The target is FliW, a flagellar assembly factor from a Planctomycetota bacterium, and the sequence used here may be just one domain of it. The binder is a nanobody.

Target sequence: MLSNIDTSAGAAVVDTVTVDTLICGPIEVPEDRIITFETPLLGFPDHEQFVIYQTKPGPLFWLQSITDKDVAFAVLMPFQVGMDPDYDINAEDLELLGVDDLQEVSVYTMVTLDGDPQNTTTNLRAPILVGRSRAVQVVYDNDALELRYPLARLAQMDAPRK

Starting binder: QVQLQESGGGLVQAGGSLRLSCAASGSISSAVFVGWYRQAPGKQRELVAHSSSGGSTYYADSVKGRFTISRDNAKNTVYLQMNSLKPEDTAVYYCNAIVSRGNGLLKPYWGQGTQVTVSS

A model of the two together, with the target as the first chain:
Amino acid sequence: MLSNIDTSAGAAVVDTVTVDTLICGPIEVPEDRIITFETPLLGFPDHEQFVIYQTKPGPLFWLQSITDKDVAFAVLMPFQVGMDPDYDINAEDLELLGVDDLQEVSVYTMVTLDGDPQNTTTNLRAPILVGRSRAVQVVYDNDALELRYPLARLAQMDAPRK
Amino acid sequence: QVQLQESGGGLVQAGGSLRLSCAASGSISSAVFVGWYRQAPGKQRELVAHSSSGGSTYYADSVKGRFTISRDNAKNTVYLQMNSLKPEDTAVYYCNAIVSRGNGLLKPYWGQGTQVTVSS
């Protein structure tokens, strides 16, 4: 539910840029919402700047290159959907992100979507950490972090409001 | 690997209707999005409509209420019903399918396009 990017904060003379997106075509984005990867996404060394946006309320977001409309990824925020991956986010990570504490870090994981939602998975081992306008992708050497965590498992873990 | 073939374009008078079809090779049931884009001469390609595998649809403001996207997974076909056509709808219309890859990358596949010309 990001139905409103609150522009009242007056990023005052913060201009918007038009970003051509794979899913929605052109969208207007405040310049301070563009994130810069301090270490490149694995496999995409020439793409430093992205925007993360949402087309509807829910767990799914789009990570879109601002320089190439055909470079886009599906991501989710694992902690917002009830997952609790054990990430060792250390002081070096916080320094790269330009933030002072862990509560300023947003965590996204790559989602492999499928036409059948039962087959949708997320990669818990290589999260994207976002602090303000900076991002890094970290690959953890931890076998408990599943590479292909099925999202269908979340429905089975959900609180008993079913 | 998905190959897409559009049909149904042509010349139509303003106020008229056309139905575009997009036949796919390979299964579109695995595509996360299917959609229609258009490009008028000298302009950037723009999204017209898309349909998610879950059945959600999106329409550009300029076509809302006039255009309807649908898909038939059994026939491996995507449709765009275009009603109340206006001269500004004149463009090459491209069918598109988006498939998710193992690293989260969204991969678009494009048809070759079909011309729609709306005369006043």
């Amino acid at each position: 539910m990001l139905s409103n990017i609150d522009t009242s904060a007056g990023a005052a003379v913060v201009d918007t840029v038009t970003v051509d997106t794979l899913i929605c075509g052109p969208i207007e984005v405040p310049e301070d919402r563009i994130i810069t990867f301090e270490t490149p996404l694995l496999g995409f060394p020439d793409h430093e700047q992205f925007v993360i946006y949402q087309t509807k309320p829910g767990p799914l977001f789009w990570l879109q290159s601002i320089t190439d409309k055909d470079v886009a990824f599906a991501v989710l925020m694992p902690f917002q959907v009830g997952m609790d991956p054990d990430y060792d986010i250390n002081a070096e990570d916080l320094e790269l992100l330009g933030v002072d504490d862990l509560q300023e870090v947003s965590v996204y994981t790559m989602v492999t979507l499928d036409g059948d939602p039962q087959n949708t998975t997320t990669n818990l081992r290589a999260p994207i950490l976002v602090g303000r306008s900076r991002a890094v992708q970290v690959v953890y050497d931890n076998d408990a972090l599943e590479l292909r965590y099925p999202l269908a498992r979340l429905a089975q873990m959900d609180a008993p409001r079913k | 690997q998905v190959q897409l073939q559009e049909s149904g374009g042509g010349l139509v008078q303003a106020g008229g209707s056309l139905r575009l079809s997009c036949a796919a090779s390979g299964s579109i049931s695995s595509a996360v999005f299917v959609g229609w884009y258009r490009q008028a001469p000298g302009k950037q390609r723009e999204l017209v409509a898309h349909s998610s595998s879950g059945g959600s649809t999106y329409y550009a403001d300029s076509v809302k209420g006039r255009f309807t996207i649908s898909r038939d997974n059994a026939k491996n076909t995507v449709y765009l019903q275009m009603n109340s056509l206006k001269p500004e709808d004149t463009a090459v219309y491209y069918c598109n399918a988006i498939v998710s890859r193992g690293n989260g990358l969204l991969k678009p596949y494009w048809g070759q396009g079909t011309q729609v010309t709306v005369s006043s």

The site on the target takes in a loop from Thr21 to Gly25, Phe44 in another loop, strand residues Trp62 and Val71 to Ala74, and a strand running into a loop from Met110 to Gly115. Numbering is sequential along each chain and follows no antibody scheme. Every structure and every effect on binding described here is a computer prediction, not a measurement.

Each variant carries one or two replacements in the binder and is compared with the working design, the best one so far.

## Positions 30 and 106

Are p.Ser30Gly and p.Leu106Trp bad news for binding? Yes, the prediction is very bad news, and the starting binder remains the working design.

Binder Ser30, in CDR1, only grazes target Gly115. Binder Leu106, in CDR3, packs against target Ile23, Trp62, Ala72 and Phe73 and makes a backbone hydrogen bond with Ala72. The variant has no reliable bound structure. Tryptophan may be too large for such close surroundings, though the glycine could contribute.

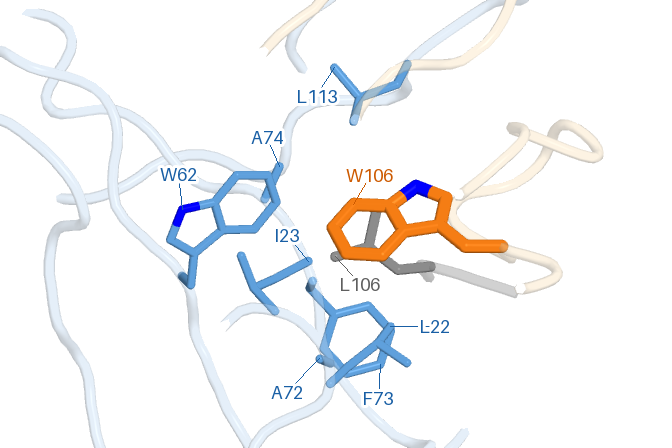
Replacement p.Leu106Trp near target Ile23, Trp62, Ala72 and Phe73, with the old side chain gray, the new one orange and the target's residues blue. Here and below, any dashes link polar atoms that lie close in one sampled model; the text goes by what most predictions agree on, which may be fewer bonds.

## Positions 53 and 104

Is there any binding benefit from p.Ser53Leu with p.Gly104Trp? None. The pair is a large predicted liability and is dropped.

Binder Ser53, in CDR2, lies against target Gly115 and hydrogen-bonds to its backbone, while binder Gly104, in CDR3, pairs backbone to backbone with target Ala74. Afterward, the binder cannot be placed with confidence. Leucine has no hydroxyl to offer, and tryptophan adds bulk where the chains come close, so either could be responsible.

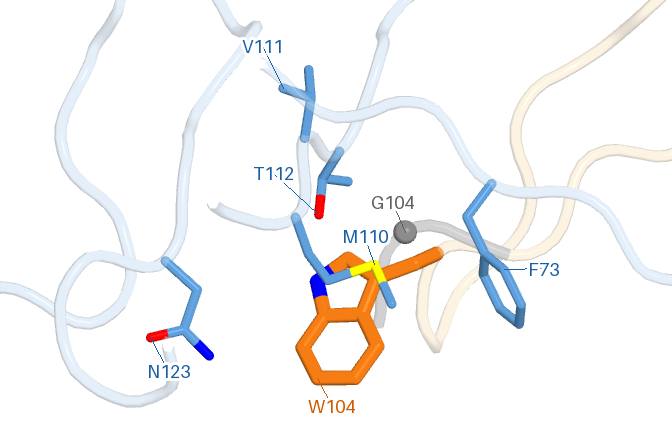
Replacement p.Gly104Trp near target Phe73, Met110, Val111 and Thr112.

## Lysine at position 100

Does the p.Ser100Lys variant gain or lose affinity compared with the working design? It loses a great deal of predicted affinity and is set aside.

Binder Ser100, in CDR3, rests on target Leu113 and hydrogen-bonds to its backbone. With lysine, no convincing complex emerges. A long side chain probably cannot fit where the small serine sits.

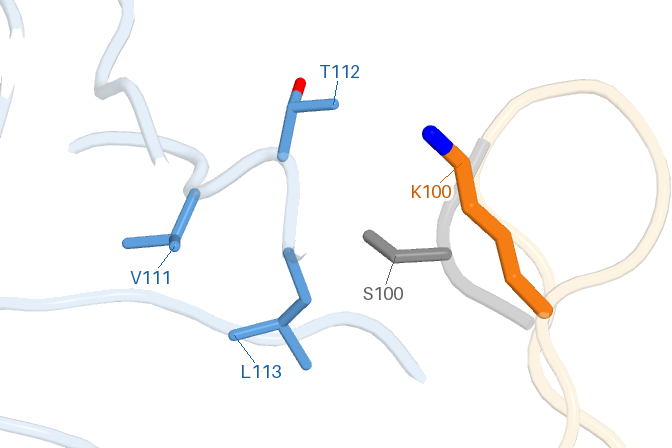
Replacement p.Ser100Lys near target Val111, Thr112 and Leu113.

## Positions 100 and 101

Do p.Ser100Gly and p.Arg101Asp damage the interface? Yes, predicted binding suffers, so the working design stands.

Binder Gly100 gives up serine's hydrogen bond and hardly reaches target Leu113. Next door, Arg101 brushes target Thr112, but Asp101, opposite in charge, keeps no steady contact. Binder Gly104 also loses its bond with target Ala74, and binder Leu106 leaves target Ile23. This variant cannot tell us which replacement matters.

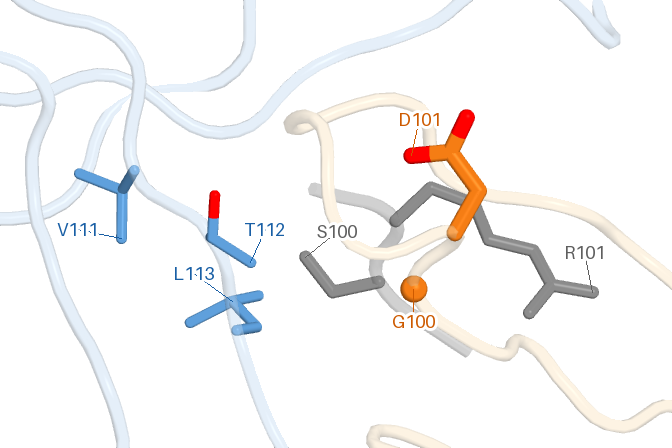
Replacements p.Ser100Gly and p.Arg101Asp near target Val111, Thr112 and Leu113.

## Positions 99 and 102

After p.Val99Tyr and p.Gly102Pro, does the binder hold the target more or less avidly? Apparently neither. Predicted binding is about the same, and the pair is not kept.

Neither valine nor tyrosine at CDR3 position 99 steadily touches the target. Binder Pro102 preserves the backbone hydrogen bond that Gly102 makes to target Thr112. The binder's Gly104 bond to target Ala74 and its Leu106 contact with target Ile23 disappear again, so those losses need not signal a worse design.

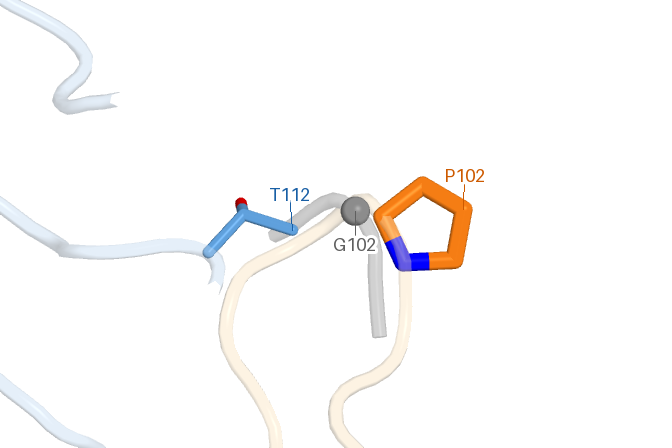
Replacement p.Gly102Pro beside target Thr112.

## Leucine at position 100

Is p.Ser100Leu bad news for binding? Yes, predicted binding falls sharply, and serine stays.

Leucine might seem a natural partner for target Leu113, but binder Ser100's packing and hydrogen bond there give way to a complex with no dependable structure. Since charged and hydrophobic side chains both fare poorly, size is the likely problem.

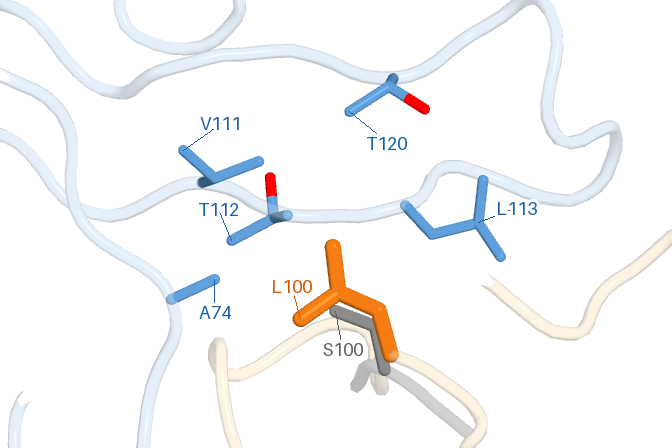
Replacement p.Ser100Leu near target Ala74, Val111, Thr112 and Leu113.

## Phenylalanine at position 105

Does p.Leu105Phe bring any binding benefit? Yes, there is a predicted benefit, and this variant becomes the working design.

Both leucine and phenylalanine at this CDR3 position pack against target Phe44 and Phe73. The partners are unchanged, but a broad, flat ring plausibly fits two aromatic neighbors better than a branched chain does. The gain comes even though binder Leu106 loses touch with target Ile23.

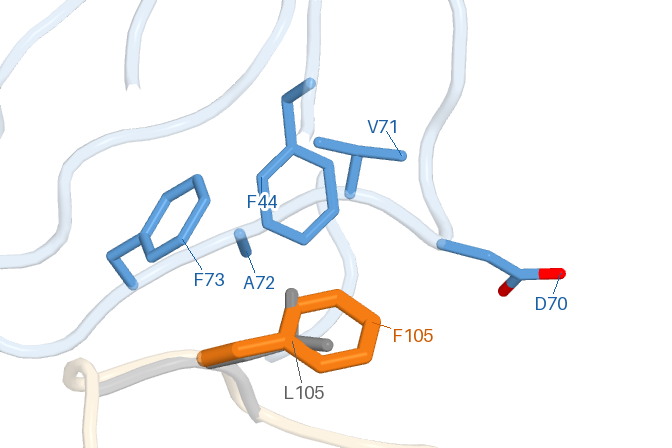
Replacement p.Leu105Phe near target Phe44, Val71, Ala72 and Phe73.

## Positions 56 and 100

Does the variant with p.Ser56Glu and p.Ser100Tyr gain or lose affinity? It is predicted to lose heavily and is discarded.

Binder Ser56, in CDR2, now only skims target Lys56, while binder Ser100 still bonds to target Leu113. Glutamate could in principle pair with that lysine, but the variant yields no trustworthy arrangement to inspect. Given the earlier results at position 100, the bulky tyrosine is the stronger suspect.

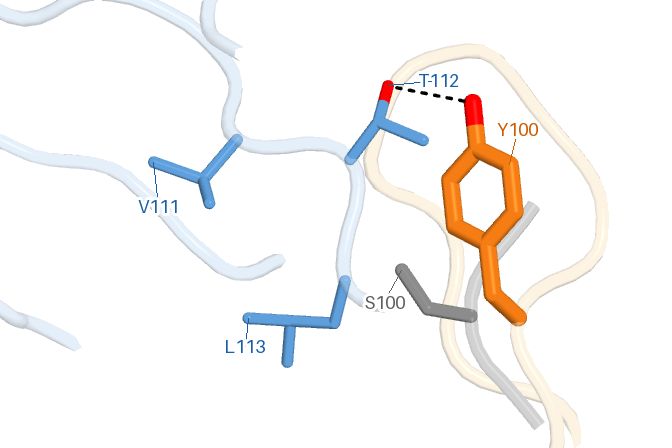
Replacement p.Ser100Tyr near target Val111, Thr112 and Leu113.

## Methionine at position 105

Does p.Phe105Met damage the interface? Yes, binding is expected to weaken, so phenylalanine stays.

Binder Met105 still packs against target Phe44 and Phe73, and binder Leu106 even picks up target Leu22 and Ile23. Yet phenylalanine outperforms both methionine and leucine, which suggests that this patch rewards a rigid aromatic ring beyond simple hydrophobicity.

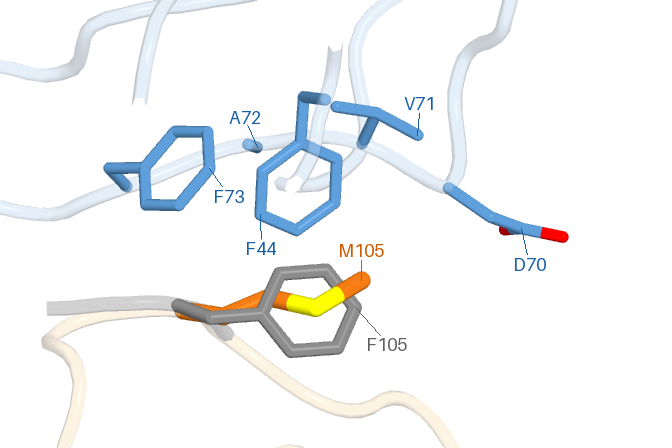
Replacement p.Phe105Met near target Phe44, Val71, Ala72 and Phe73.

## Glycine at position 100

After p.Ser100Gly alone, does the binder hold the target more or less avidly? More avidly, by prediction, and the working design now carries Gly100 alongside Phe105.

The binder gives up Ser100's hydrogen bond and most of its contact with target Leu113. The backbone bonding to target Thr112 shifts from binder Arg101 and Gly102 to Asn103. Binder Ser53 gains a bond to target Gly115 and framework Gln44 meets target Pro26, while binder His50 loses its bond to target Ile23.

Removing the side chain may let CDR3 settle better in a cramped spot. The result also points to Asp101 as the trouble in the earlier pair, although that variant lacked Phe105.

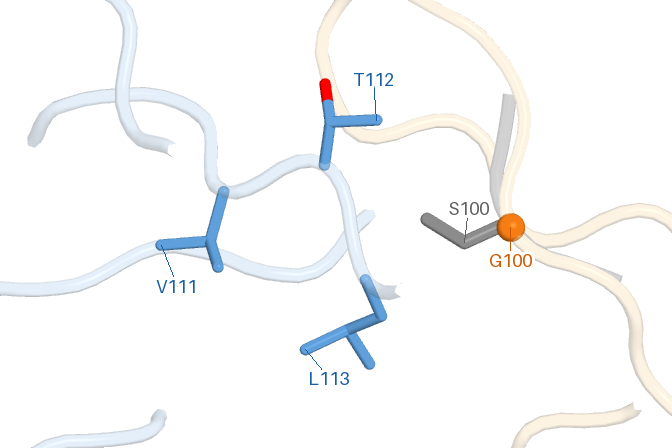
Replacement p.Ser100Gly near target Val111, Thr112 and Leu113.

## Asparagine at position 102

Is p.Gly102Asn bad news for binding? Yes, predicted binding declines, and glycine is retained.

Binder residue 102 makes only glancing contact with target Thr112 before and after, so the contacts do not explain the loss. Proline was tolerated here in an earlier pair, which argues against a strict need for glycine.

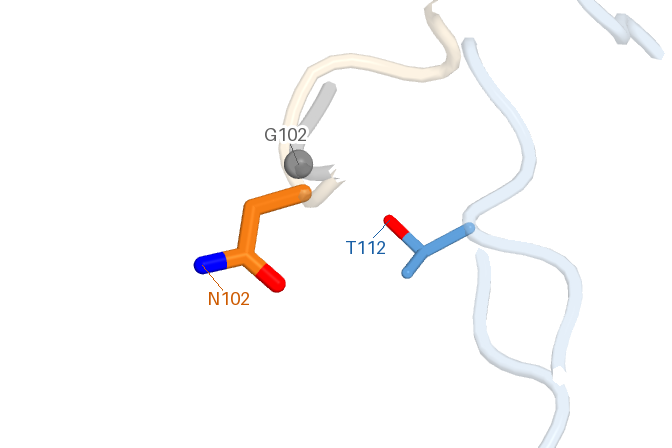
Replacement p.Gly102Asn beside target Thr112.

## Positions 31 and 33

Is any benefit to be had from p.Ala31Asp with p.Phe33Leu? None. Together they are a severe predicted liability, and neither is kept.

Both sit in CDR1. Binder residue 31 just brushes target Gly115 either way. Binder Phe33 spans target Ile23 and Trp62, whereas Leu33 reaches only Ile23. Binder His50 gains packing on that isoleucine, but framework Trp110 loses target Lys69 and Asp70. Losing the aromatic contact with target Trp62 is a plausible cause, though the new charge may also matter.

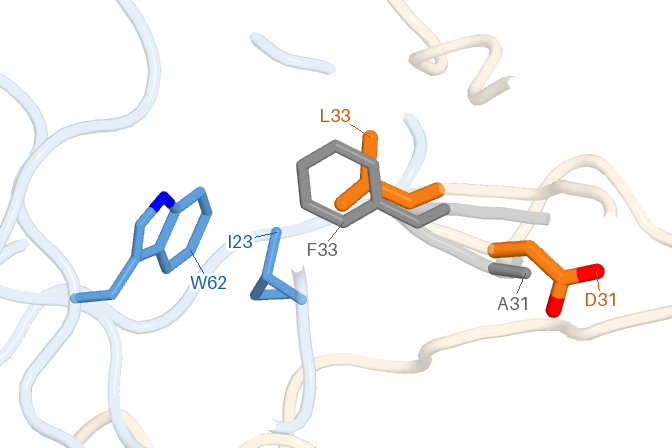
Replacements p.Phe33Leu and p.Ala31Asp, shown with target Ile23 and Trp62.

## Positions 54 and 106

Do p.Gly54Ser and p.Leu106Tyr raise or lower affinity? They lower predicted affinity greatly, leaving the working design unchanged.

Binder Gly54, in CDR2, has no lasting target contact, while binder Leu106 nestles against target Trp62, Ala72 and Phe73 and bonds to the Ala72 backbone. The variant finds no credible placement. As with tryptophan, a large ring may overfill the space at 106, but a second replacement again clouds the verdict.

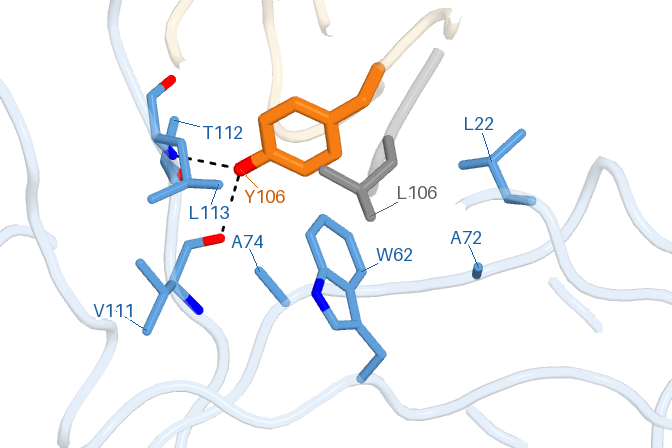
Replacement p.Leu106Tyr near target Leu22, Trp62, Ala72 and Ala74.

## Positions 29 and 100

Do p.Ser29Asn and p.Gly100Leu harm the interface? Yes, predicted binding suffers badly, and both are dropped.

Binder residue 29, in CDR1, trades a faint contact with target Gly115 for one with Pro117. Binder Leu100 packs against target Val111, Thr112 and Leu113, far more than glycine does. However, binder Val32 loses target Leu113 and Asp114, and binder Gln44 loses target Pro26. The leucine may act as a wedge, making local contacts while displacing others.

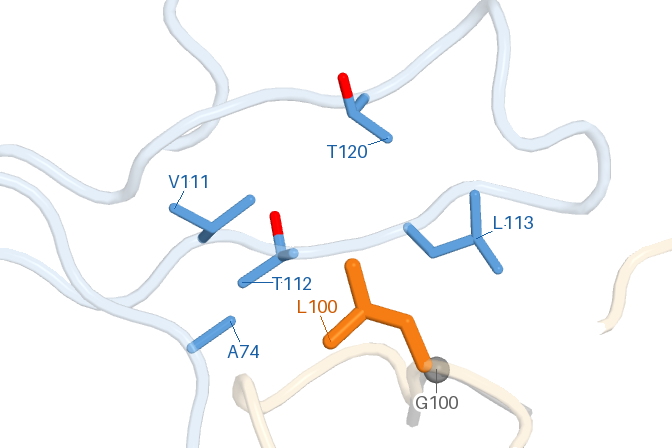
Replacement p.Gly100Leu near target Ala74, Val111, Thr112 and Leu113.

## Positions 99 and 108

With p.Val99Tyr and p.Pro108Ala, is the target held more or less avidly? More avidly, the prediction indicates, and both join the working design.

Binder residue 99 again has no steady target contact. In CDR3, Pro108 packs against target Leu22 and Asp70, while Ala108 keeps only Leu22. Farther off, binder Ser30 gains a backbone hydrogen bond with target Gly115. Removing proline's constraint might let the loop adjust, but neither replacement is tested alone, so the credit belongs to the pair.

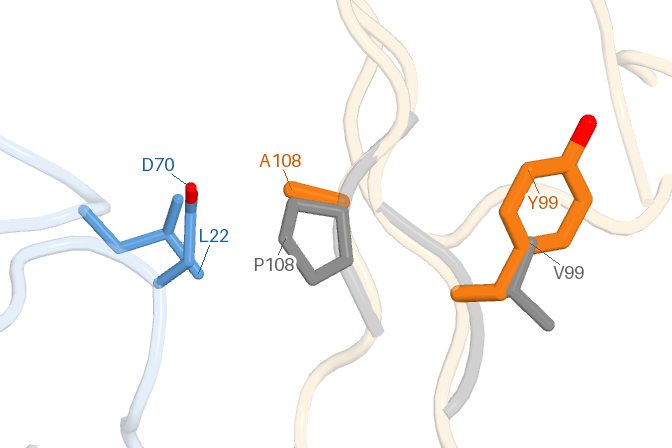
Replacements p.Pro108Ala and p.Val99Tyr, shown with target Leu22 and Asp70.

## Serine at position 98

Is p.Ile98Ser bad news for binding? Yes, the predicted loss is large, and isoleucine stays.

Binder Ile98, in CDR3, packs against target Leu22, which the small, polar serine scarcely reaches. Binder Leu106 also loses its packing on target Ala72 and Phe73, and binder Ser30 loses its bond with target Gly115. A new bond from binder Ser53 to the backbone of target Asp114 does not compensate. The isoleucine seems both to cover a hydrophobic spot and to support the surrounding fit.

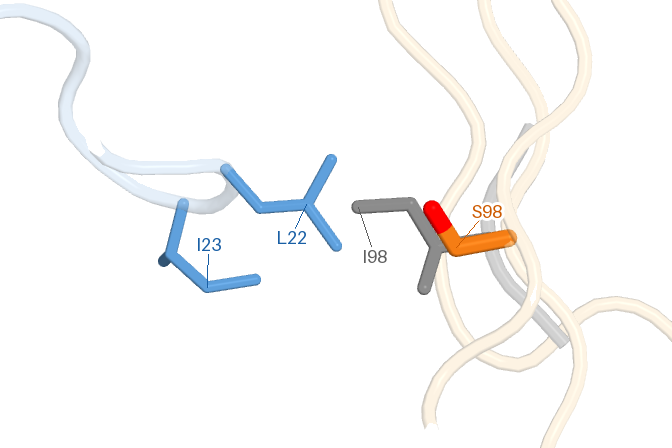
Replacement p.Ile98Ser near target Leu22 and Ile23.

## Positions 100 and 106

Does binding benefit from p.Gly100Arg with p.Leu106Glu? No, they are a major predicted liability and are not adopted.

Binder Gly100 lightly touches target Leu113, and binder Leu106 packs among target Leu22, Trp62, Ala72 and Phe73 while bonding to the Ala72 backbone. The variant has no well-defined bound structure. Arginine brings bulk to an apparently tight position, and glutamate brings charge into hydrophobic surroundings. Either might be enough.

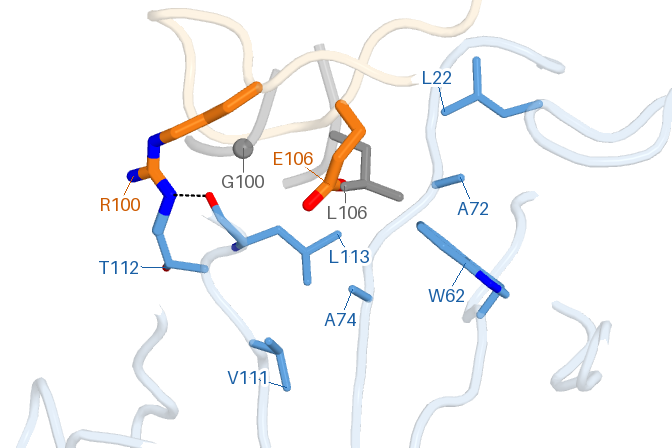
Replacements p.Leu106Glu and p.Gly100Arg near target Leu22, Trp62, Ala72, Thr112 and Leu113.

## What this target wants

The best design carries p.Val99Tyr, p.Ser100Gly, p.Leu105Phe and p.Pro108Ala, all in CDR3. Its predicted binding is far better than that of the starting binder, and its interface is modelled with confidence.

Final binder: QVQLQESGGGLVQAGGSLRLSCAASGSISSAVFVGWYRQAPGKQRELVAHSSSGGSTYYADSVKGRFTISRDNAKNTVYLQMNSLKPEDTAVYYCNAIYGRGNGFLKAYWGQGTQVTVSS

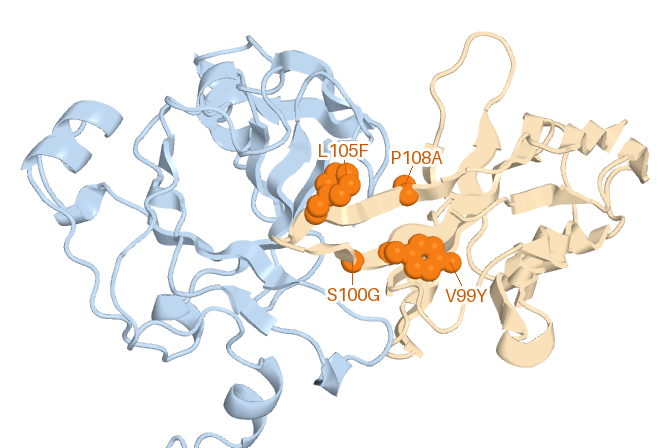
The whole final complex, with the target pale blue, the binder pale orange and the side chains that differ from the start as orange spheres.

The predictions favor a hydrophobic center with well-matched shapes. On the binder, that means an aromatic ring at 105 against target Phe44 and Phe73, and a hydrophobic side chain such as isoleucine at 98 against target Leu22. Evidence from paired replacements also supports keeping binder Leu106 among target Leu22, Trp62, Ala72 and Phe73, and binder Phe33 against target Ile23 and Trp62. Binder Tyr99 and Ala108 are favored together.

Around this center, the modelled binder hydrogen-bonds to the target's backbone, with Gly104 reaching Ala74, Leu106 reaching Ala72, and Ser30 and Ser53 reaching Gly115. The binder's framework adds untested contacts, including Tyr37 with the backbone of target Leu22 and Ile23, Arg45 in a salt bridge with target Asp20, and Trp110 with target Lys69 and Asp70.

Beside target Leu113, the predictions favor glycine at binder position 100, and every variant with a side chain larger than serine there fares far worse. They also weigh against asparagine at 102 and, less certainly, against aspartate at 101, bulk at 53 or 104, and large rings or negative charge at 106. On this target, extra contacts alone do not make a better predicted binder, and leaving room can be worth more than filling it.